Client: The nanobody covers a mostly helical face of its target, a DUF4085 domain-containing protein from Oscillospiraceae, possibly one domain of a longer chain. Aromatic and other greasy side chains fill the middle of that face, with polar ones around them. No experiment stands behind any of this: the structures and the binding effects are all computational predictions. Numbering simply counts along each chain, not by an antibody scheme.
Target sequence: MKYFKKEYWEMMNSIDKNERNEAFEKWNNSVRKYSAEFEKASADLPEAFLKHYLNSQNFHDAIVTQINYMTIGDDKGKVDIGISTVENHYVITYLDVEKFLVDIPQDKHWLGGEMRWGYDEFEKVKGGLWEHRILTDGGEIQIIYKKLKIQ
Starting nanobody: QVQLVESGGGLVQAGGSLRLSCAVSGRTLSLFIIGWFRQAPGKEREFVAGISWRTGTTYVADSAKGRFTISRDNAKNSVYLQMDSLKPEDTALYYCAALLLWGSGFLYIPEAYAYWGQGTQVTVSS

The predicted pose of the binder on its target:
């Protein structure tokens, strides 16, 4: 994560008031920076994706139901992420994937085995590619891809 | 980026009513909770009411419950605080603020809000 860092989220839940206030300041600075970046970048995101994404509060608190990676010819990757919101179920499909990382720290204990979508970040990167970074309560997901779809 | 501009403050007699407005702009509005805080002279900012921009879920502080109503108008990109049965102790500078959607524990914490307006003065005379 570049903006919505896990350590800031953990510090905001501290019983120490000074630690919480420091974390709020750092997080709010990241919110302001990323909101400006997203305003610019979102013009080039698929319209159908943005409709579902914004109507579902950026998938905040959605449950990650599946994560699938497969290769499709010429070593091009495809990633599918299934998510369940209060009202709907979606599959987010990433095409021409050049990087896919799932980082789930062993020291995290999952109550009930659910992976809850917290916050995410879109960034345009070199070569006409995108990076999508997702912070969940169970770990972080990073995807570098060319095309994004949603069903 | 989110921008917030308050209006509708003024002088009113006890028992009267005012409607505060917060003009809200920004592409990520669906992710934010818009809250009203107030600050009397020599006191800390305190939460008054909040509304989820996307869902319309409302939150009202105990001190304002039954007297103040928060609402939104998505067509005008505005949040309203209807204040009825005003008391002299409601005299304060009223701020509109934006919180990135969190768990419920942060609604009352001014430091958790990333964006703030300039404030609008409400003065309630006896």
């Amino acid at each position: 994560m570049k903006y919505f860092k896990k350590e800031y989220w953990e510090m905001m839940n501290s019983i120490d008031k000074n630690e919480r206030n420091e974390a709020f300041e750092k997080w709010n600075n990241s919110v302001r920076k990323y909101s400006a970046e997203f305003e610019k970048a979102s013009a080039d995101l698929p319209e159908a994706f943005l409709k579902h994404y914004l109507n579902s509060q950026n998938f905040h608190d959605a449950i990650v139901t599946q994560i699938n990676y497969m290769t499709i010819g010429d070593d091009k990757g495809k990633v599918d992420i299934g998510i369940s919101t209060v009202e709907n179920h979606y599959v987010i499909t990433y095409l021409d994937v050049e990087k896919f990382l799932v980082d789930i720290p062993q020291d995290k204990h999952w109550l009930g085995g659910e992976m809850r979508w917290g916050y995410d970040e879109f960034e345009k990167v070199k070569g006409g590619l995108w990076e999508h970074r997702i912070l969940t309560d169970g770990g972080e997901i990073q995807i570098i891809y060319k095309k994004l779809k949603i069903q | 980026q989110v921008q917030l501009v308050e209006s509708g403050g003024g002088l009113v007699q006890a028992g009267g009513s005012l409607r505060l407005s917060c003009a809200v702009s920004g592409r990520t509005l669906s992710l934010f909770i818009i809250g009203w805080f107030r600050q009397a002279p020599g006191k800390e900012r305190e939460f008054v009411a909040g509304i989820s921009w996307r869902t319309g879920t409302t939150y009202v502080a105990d001190s304002a419950k039954g007297r103040f109503t928060i609402s939104r108008d998505n067509a005008k990109n505005s949040v309203y605080l209807q204040m009825d049965s005003l008391k002299p102790e409601d005299t304060a500078l009223y701020y509109c603020a934006a919180l990135l959607l969190w768990g419920s524990g942060f609604l009352y914490i001014p430091e958790a809000y990333a964006y703030w307006g300039q404030g609008t003065q409400v003065t309630v005379s006896s």
Which residues meet?

Consultant: On the target, helices supply W9, M12, F24, W27, N28, V31, R32, F38 and E39, a strand supplies Y119, and loops add F4, Q57, N58 and H60. On the nanobody, CDR3 does most of the covering. Its L100 packs against F4, W27, V31 and Y119, while F106, I109 and A112 gather around F24. CDR1 lies towards F38, E39 and the loops, and R54 in CDR2 reaches N55 and Q57. This starting design is the first incumbent, and a variant replaces it only by being predicted to bind better.

Client: Take L31R first. L31 is in CDR1, packed against the target's Q57 and N58. What does arginine do there?

Consultant: The variant is predicted to bind worse, so the incumbent stays. R31 still packs on N58 and adds Y119, but L100 loses its contact with the target's W27. A likely reason is that a charged side chain replaces a greasy one without finding an opposite charge.

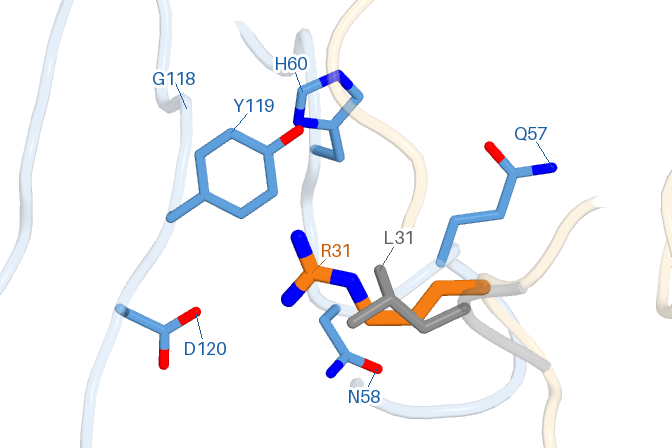
Close-up of L31R near the target's Q57, N58, H60 and Y119, with the old side chain in gray, the new one in orange and the target's residues in blue. These views use one predicted model apiece and draw its polar contacts as dashes; the text counts only contacts that most of the models share.

Client: Next is F106L, in CDR3. F106 packs on the target's M12 and F24. Does the ring matter?

Consultant: The mutation scores about level with the incumbent, which is kept. L106 holds on to F24 but no longer packs on M12. Leucine is smaller but still greasy, which probably suffices beside F24.

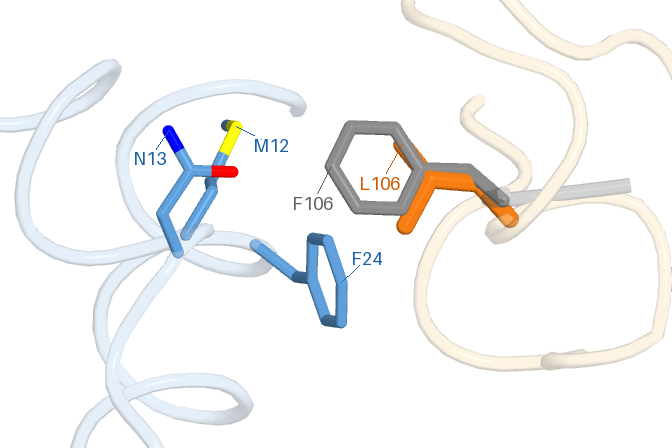
Close-up of F106L beside the target's M12, N13 and F24.

Client: Now W102A, also in CDR3. W102 packs on the target's W9, M12 and W27. What happens when that large side chain shrinks to a methyl group?

Consultant: A predicted loss, and the incumbent stands. The nanobody also settles differently on the target: A102 now packs on Y34 and F38, and its backbone hydrogen-bonds to N58. With the whole placement changed, the loss can't be pinned on the missing ring alone.

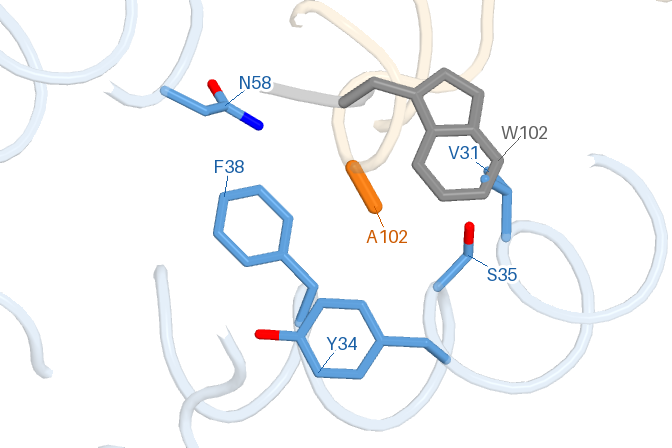
Close-up of W102A with the old binder laid onto the new pose, showing the target's V31, Y34, S35, F38 and N58.

Client: T28S is a smaller change, in CDR1. T28 packs on the target's F38. Is its methyl group needed?

Consultant: Removing it is predicted to be harmless, with no gain to justify a switch, so T28 stays. S28 only grazes F38, while the binder's L31 picks up H60. The lost contact was small to begin with, which probably explains the small effect.

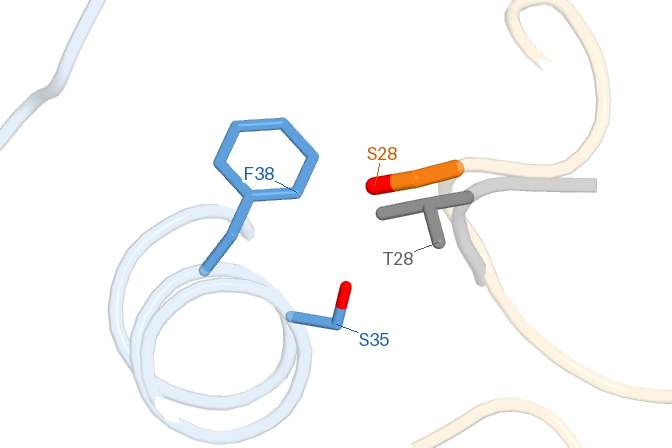
Close-up of T28S near the target's S35 and F38.

Client: I109E puts a negative charge in CDR3, where I109 packs on the target's F24. How does that fare?

Consultant: It comes out about even with the incumbent, which remains. E109 has no steady contact with the target. The likely reading is that I109 adds little to the packing around F24, where other CDR3 residues also sit.

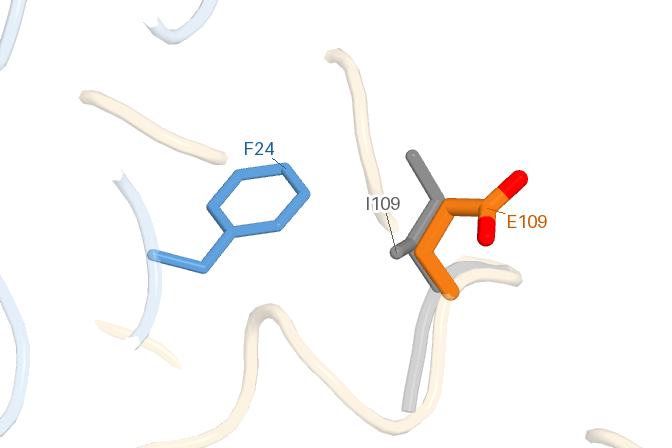
Close-up of I109E near the target's F24.

Client: In CDR2, R54N. R54's side chain hydrogen-bonds to the backbone of the target's N55, and it packs on N55 and Q57. Is the shorter, neutral side chain a good exchange?

Consultant: It is predicted to bind better, and the design with N54 becomes the incumbent. N54 keeps the hydrogen bond to N55's backbone and the packing on Q57, and the binder's L31 now reaches H60 and Y119 as well. Perhaps asparagine does the polar job without the cost of burying a charge.

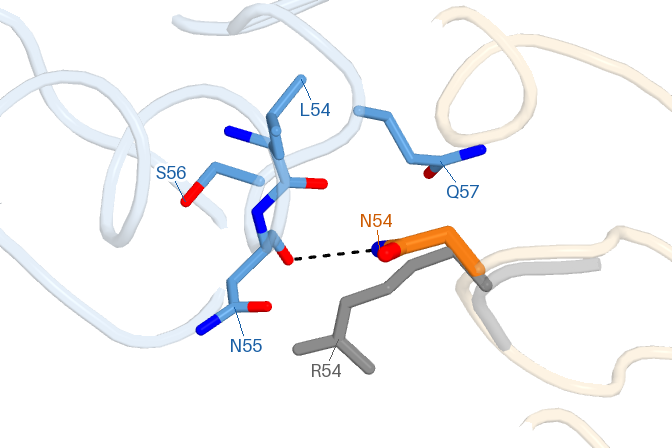
Close-up of R54N near the target's L54, N55, S56 and Q57.

Client: On that incumbent, Y113H. Y113 is in CDR3 and just grazes the target's N28. Does histidine change anything?

Consultant: Not measurably in the predictions: the variant scores about the same, and Y113 is kept. The backbone of H113 hydrogen-bonds to N28. Histidine is also a flat, aromatic ring with some polarity, so it may simply be a fair stand-in.

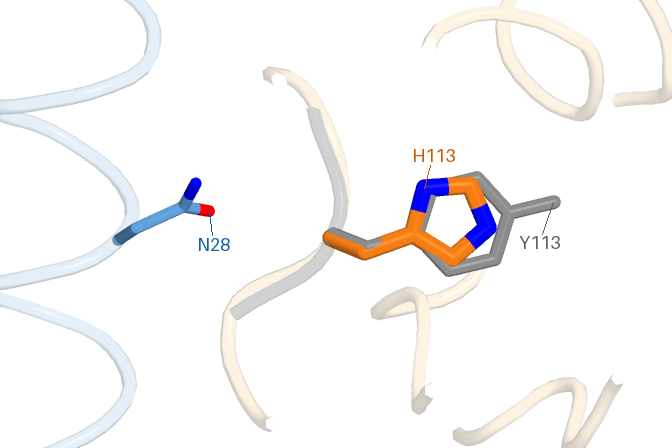
Close-up of Y113H near the target's N28.

Client: At the same position, Y113I swaps the ring for a branched, greasy side chain. And this one?

Consultant: It is computed to be strongly unfavorable, far below the incumbent, which stays. Yet the contacts look healthy: I113 has a backbone hydrogen bond to N28, and the binder's E111 gains packing on N21. They don't explain the drop. Since histidine is tolerated, loss of the aromatic ring is a reasonable suspect.

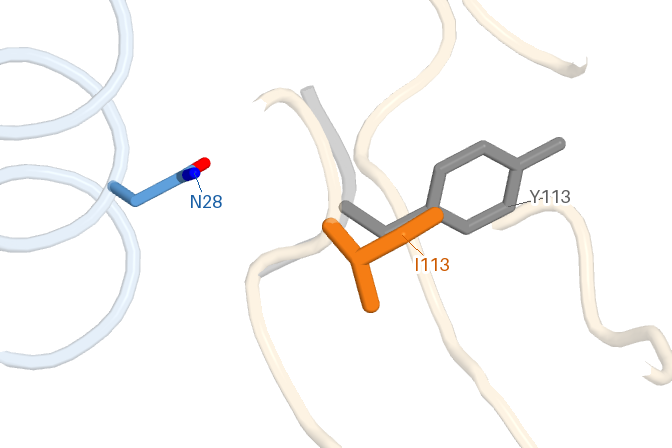
Close-up of Y113I near the target's N28.

Client: Back to CDR3's W102, with W102Q. In the incumbent, W102 packs on the target's W9 and Y119. What does a polar side chain do?

Consultant: This is a predicted gain, and the design with N54 and Q102 is the new incumbent. Q102 packs only on M12, so added contact isn't the explanation. One possibility is that glutamine sits more comfortably than a big greasy ring if the spot is partly open to water.

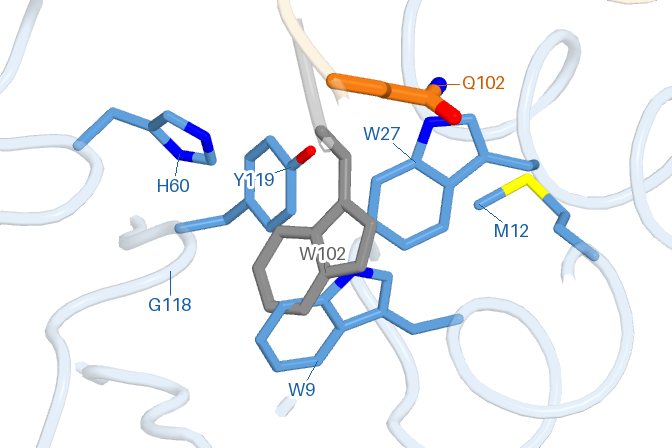
Close-up of W102Q near the target's W9, M12, W27, H60 and Y119.

Client: T28W goes the other way in size from T28S. T28 still packs on the target's F38. Does a large aromatic ring help?

Consultant: No predicted gain and no predicted loss, so T28 stays. W28 touches far more, packing on F4, V31, Y34, S35 and F38. The extra contact is probably offset by some cost of fitting in the bulk, though the contacts don't show what that is.

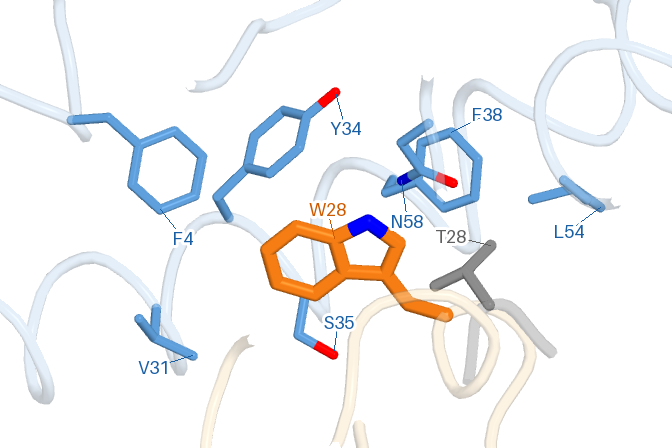
Close-up of T28W near the target's F4, V31, Y34, S35 and F38.

Client: F106L can be asked again on this incumbent, where F106 packs on the target's M12 and F24 as before. Same answer?

Consultant: The same: about level, and F106 is kept. L106 again packs on F24 and gives up M12, while N54's side chain hydrogen-bonds to the backbone of the target's N55. Greasy contact with F24 seems enough here too.

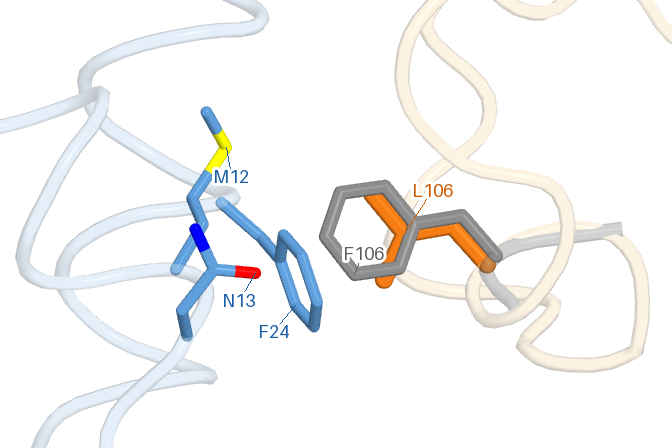
Close-up of F106L, on the later incumbent, beside the target's M12, N13 and F24.

Client: Y115E, near the end of CDR3. Y115 packs on the target's R32 and hydrogen-bonds to S35. Could a negative charge suit R32 better?

Consultant: The mutation is predicted to be harmful, and the incumbent holds. E115 does form a salt bridge with R32. But the binder's F32 loses V31, and L100 loses both W27 and Y119. The charge pair probably doesn't repay the lost greasy and aromatic packing.

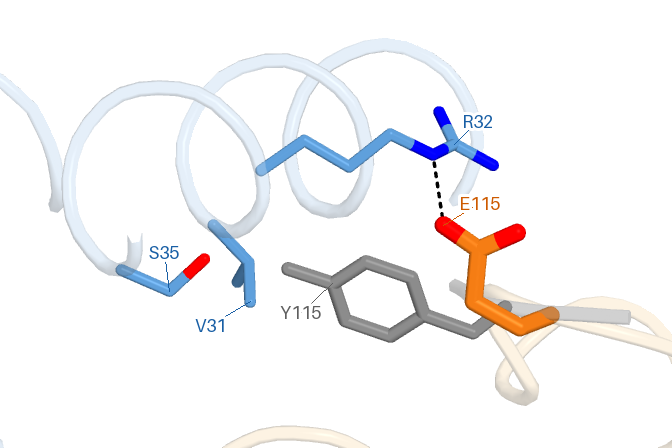
Close-up of Y115E near the target's V31, R32 and S35.

Client: Y113T next. In the incumbent, Y113's backbone hydrogen-bonds to the target's N28. Threonine is small and polar; how does it do?

Consultant: It scores far below the incumbent, which is unchanged. T113 keeps the backbone hydrogen bond, so that bond alone isn't what tyrosine provides. Q102 also stops packing on M12. Like isoleucine, threonine has no ring, which fits the earlier suspicion without proving it.

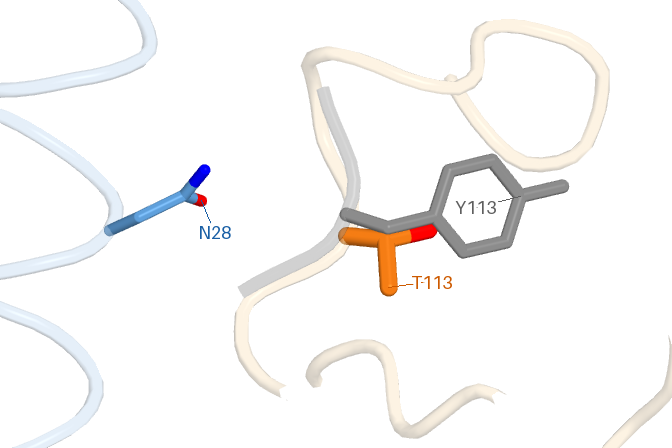
Close-up of Y113T near the target's N28.

Client: F106Q tests polarity where F106 packs on the target's M12 and F24. Does it cost anything?

Consultant: Apparently not: it is computed to be neither favorable nor unfavorable, and F106 remains. Q106 still packs on F24, and its side chain hydrogen-bonds to N13 and to the backbone of M12. New polar contacts plausibly make up for the lost greasy one.

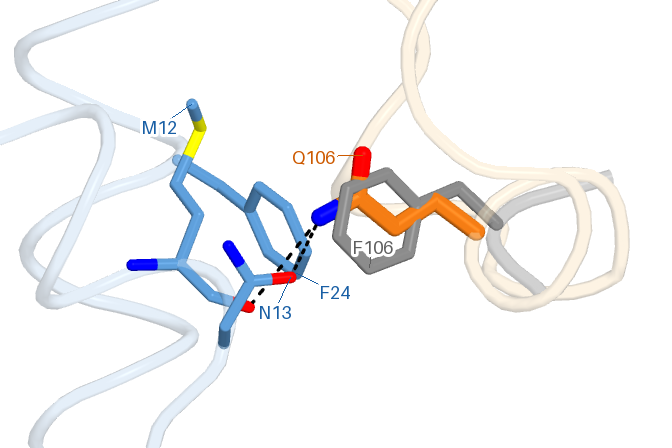
Close-up of F106Q near the target's M12, N13 and F24.

Client: S52R adds length and positive charge in CDR2. S52 only brushes the target's Q57. Does arginine reach further?

Consultant: It doesn't. R52 brushes Q57 just as lightly, and the variant is predicted to bind about as well as the incumbent, which stays. N54 gains a side-chain hydrogen bond to the backbone of N55. With so little contact before or after, a flat result is unsurprising.

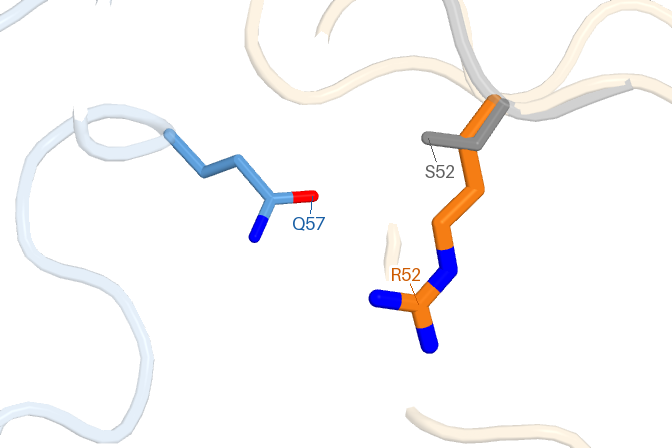
Close-up of S52R near the target's Q57.

Client: L101I, in CDR3. L101 packs on the target's H60, and its backbone hydrogen-bonds to Y119. Does the change of shape matter?

Consultant: It is predicted to be harmless, and L101 is retained. I101 makes the same two contacts. The side chains are equal in size and similarly greasy, which is probably why.

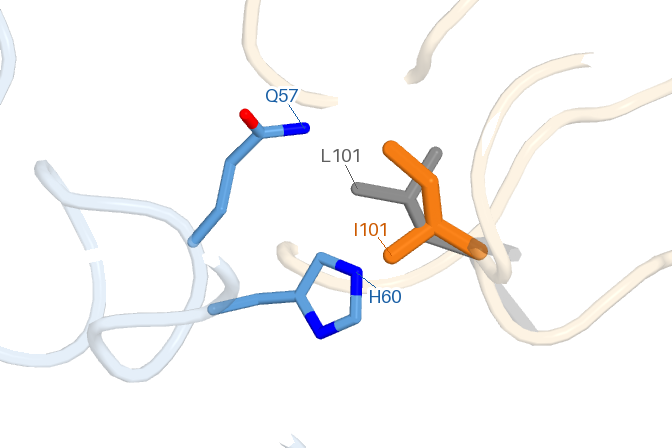
Close-up of L101I near the target's Q57 and H60.

Client: R27I, in CDR1. R27 packs on the target's E39, and its backbone hydrogen-bonds there too. What follows from removing a positive charge beside a negative one?

Consultant: The variant scores above the incumbent and takes its place, now carrying I27, N54 and Q102. I27 only skims S35 and E39, and the binder's Q1 loses its backbone bond to E39. Meanwhile the neighboring T28 hydrogen-bonds to E39 through both backbone and side chain, and packs on L54. Those new contacts may outweigh the lost ones.

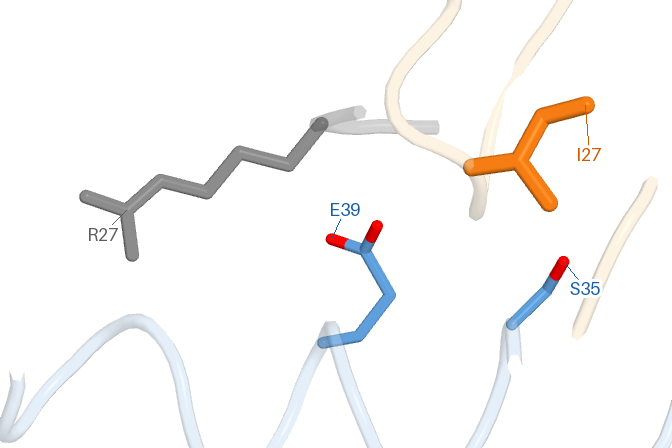
Close-up of R27I with the old binder laid onto the new pose, showing the target's S35 and E39.

Client: A114Y, in CDR3. A114 packs on the target's N28 and V31, and its backbone hydrogen-bonds to R32. Is there room for a tyrosine?

Consultant: It is predicted to bind far worse, and the incumbent stays. The model can't place this variant on the target with any confidence, so its contacts can't be read. The likely reason is bulk: alanine sits close against the helix, and a large ring probably doesn't fit.

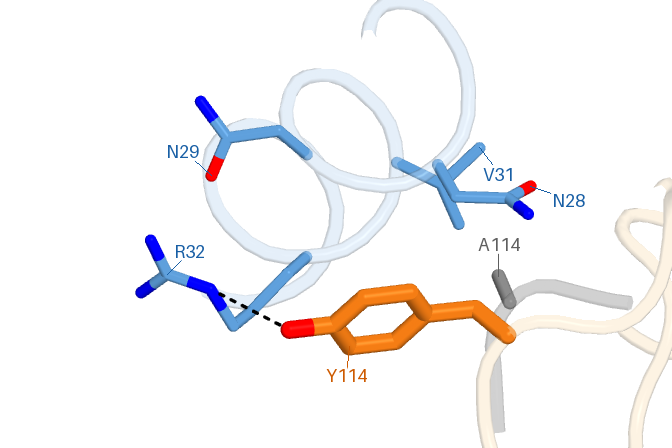
Close-up of A114Y near the target's N28, N29, V31 and R32.

Client: So which design stands at the end?

Consultant: The incumbent with R27I, R54N and W102Q is the overall best. It is predicted to bind far better than the starting design, with a confidently modelled interface.
Final nanobody: QVQLVESGGGLVQAGGSLRLSCAVSGITLSLFIIGWFRQAPGKEREFVAGISWNTGTTYVADSAKGRFTISRDNAKNSVYLQMDSLKPEDTALYYCAALLLQGSGFLYIPEAYAYWGQGTQVTVSS

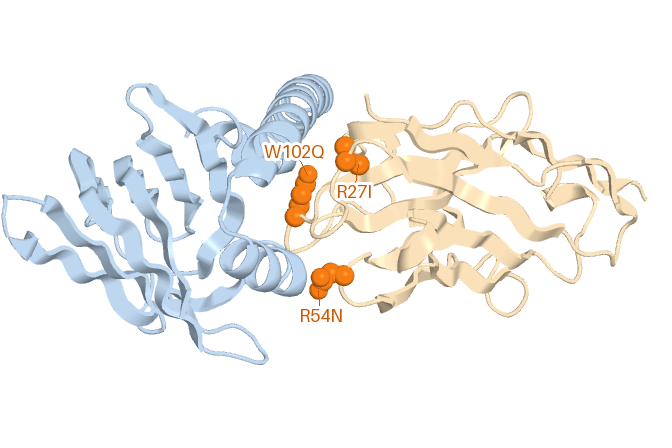
The whole final complex, with the target in pale blue, the binder in pale orange and the side chains that differ from the start as orange spheres.

Client: What does this target want from a binder?

Consultant: The predictions favor a greasy CDR3 core, with L100 against F4, W27, V31 and Y119, though L100 itself is never varied. Beside it, position 113 favors an aromatic ring: tyrosine and histidine score alike, while isoleucine and threonine fall far behind. Position 114 favors something as small as alanine, since tyrosine is strongly disfavored. Position 115 favors tyrosine over glutamate, even with R32 nearby to pair with the charge.

In CDR1, position 31 favors greasy leucine over arginine, and position 27 favors isoleucine over arginine. In CDR2, position 54 favors short, polar asparagine over arginine. At 102, glutamine is preferred to tryptophan; alanine looks poor, but its shifted placement clouds that lesson.

Other positions are forgiving. F106 tolerates leucine or glutamine as long as F24 is still covered, and 52, 101 and 109 each accept the one change tried. T28 accepts serine or tryptophan, but both were tried before R27I gave it bonds to E39, so that freedom may not last.

What the predictions advise against is bulk at 114, a ringless side chain at 113, and arginine at 27, 31 or 54. They also warn against judging by contacts alone: T28W gains many without a predicted benefit, and W102Q improves the prediction with fewer.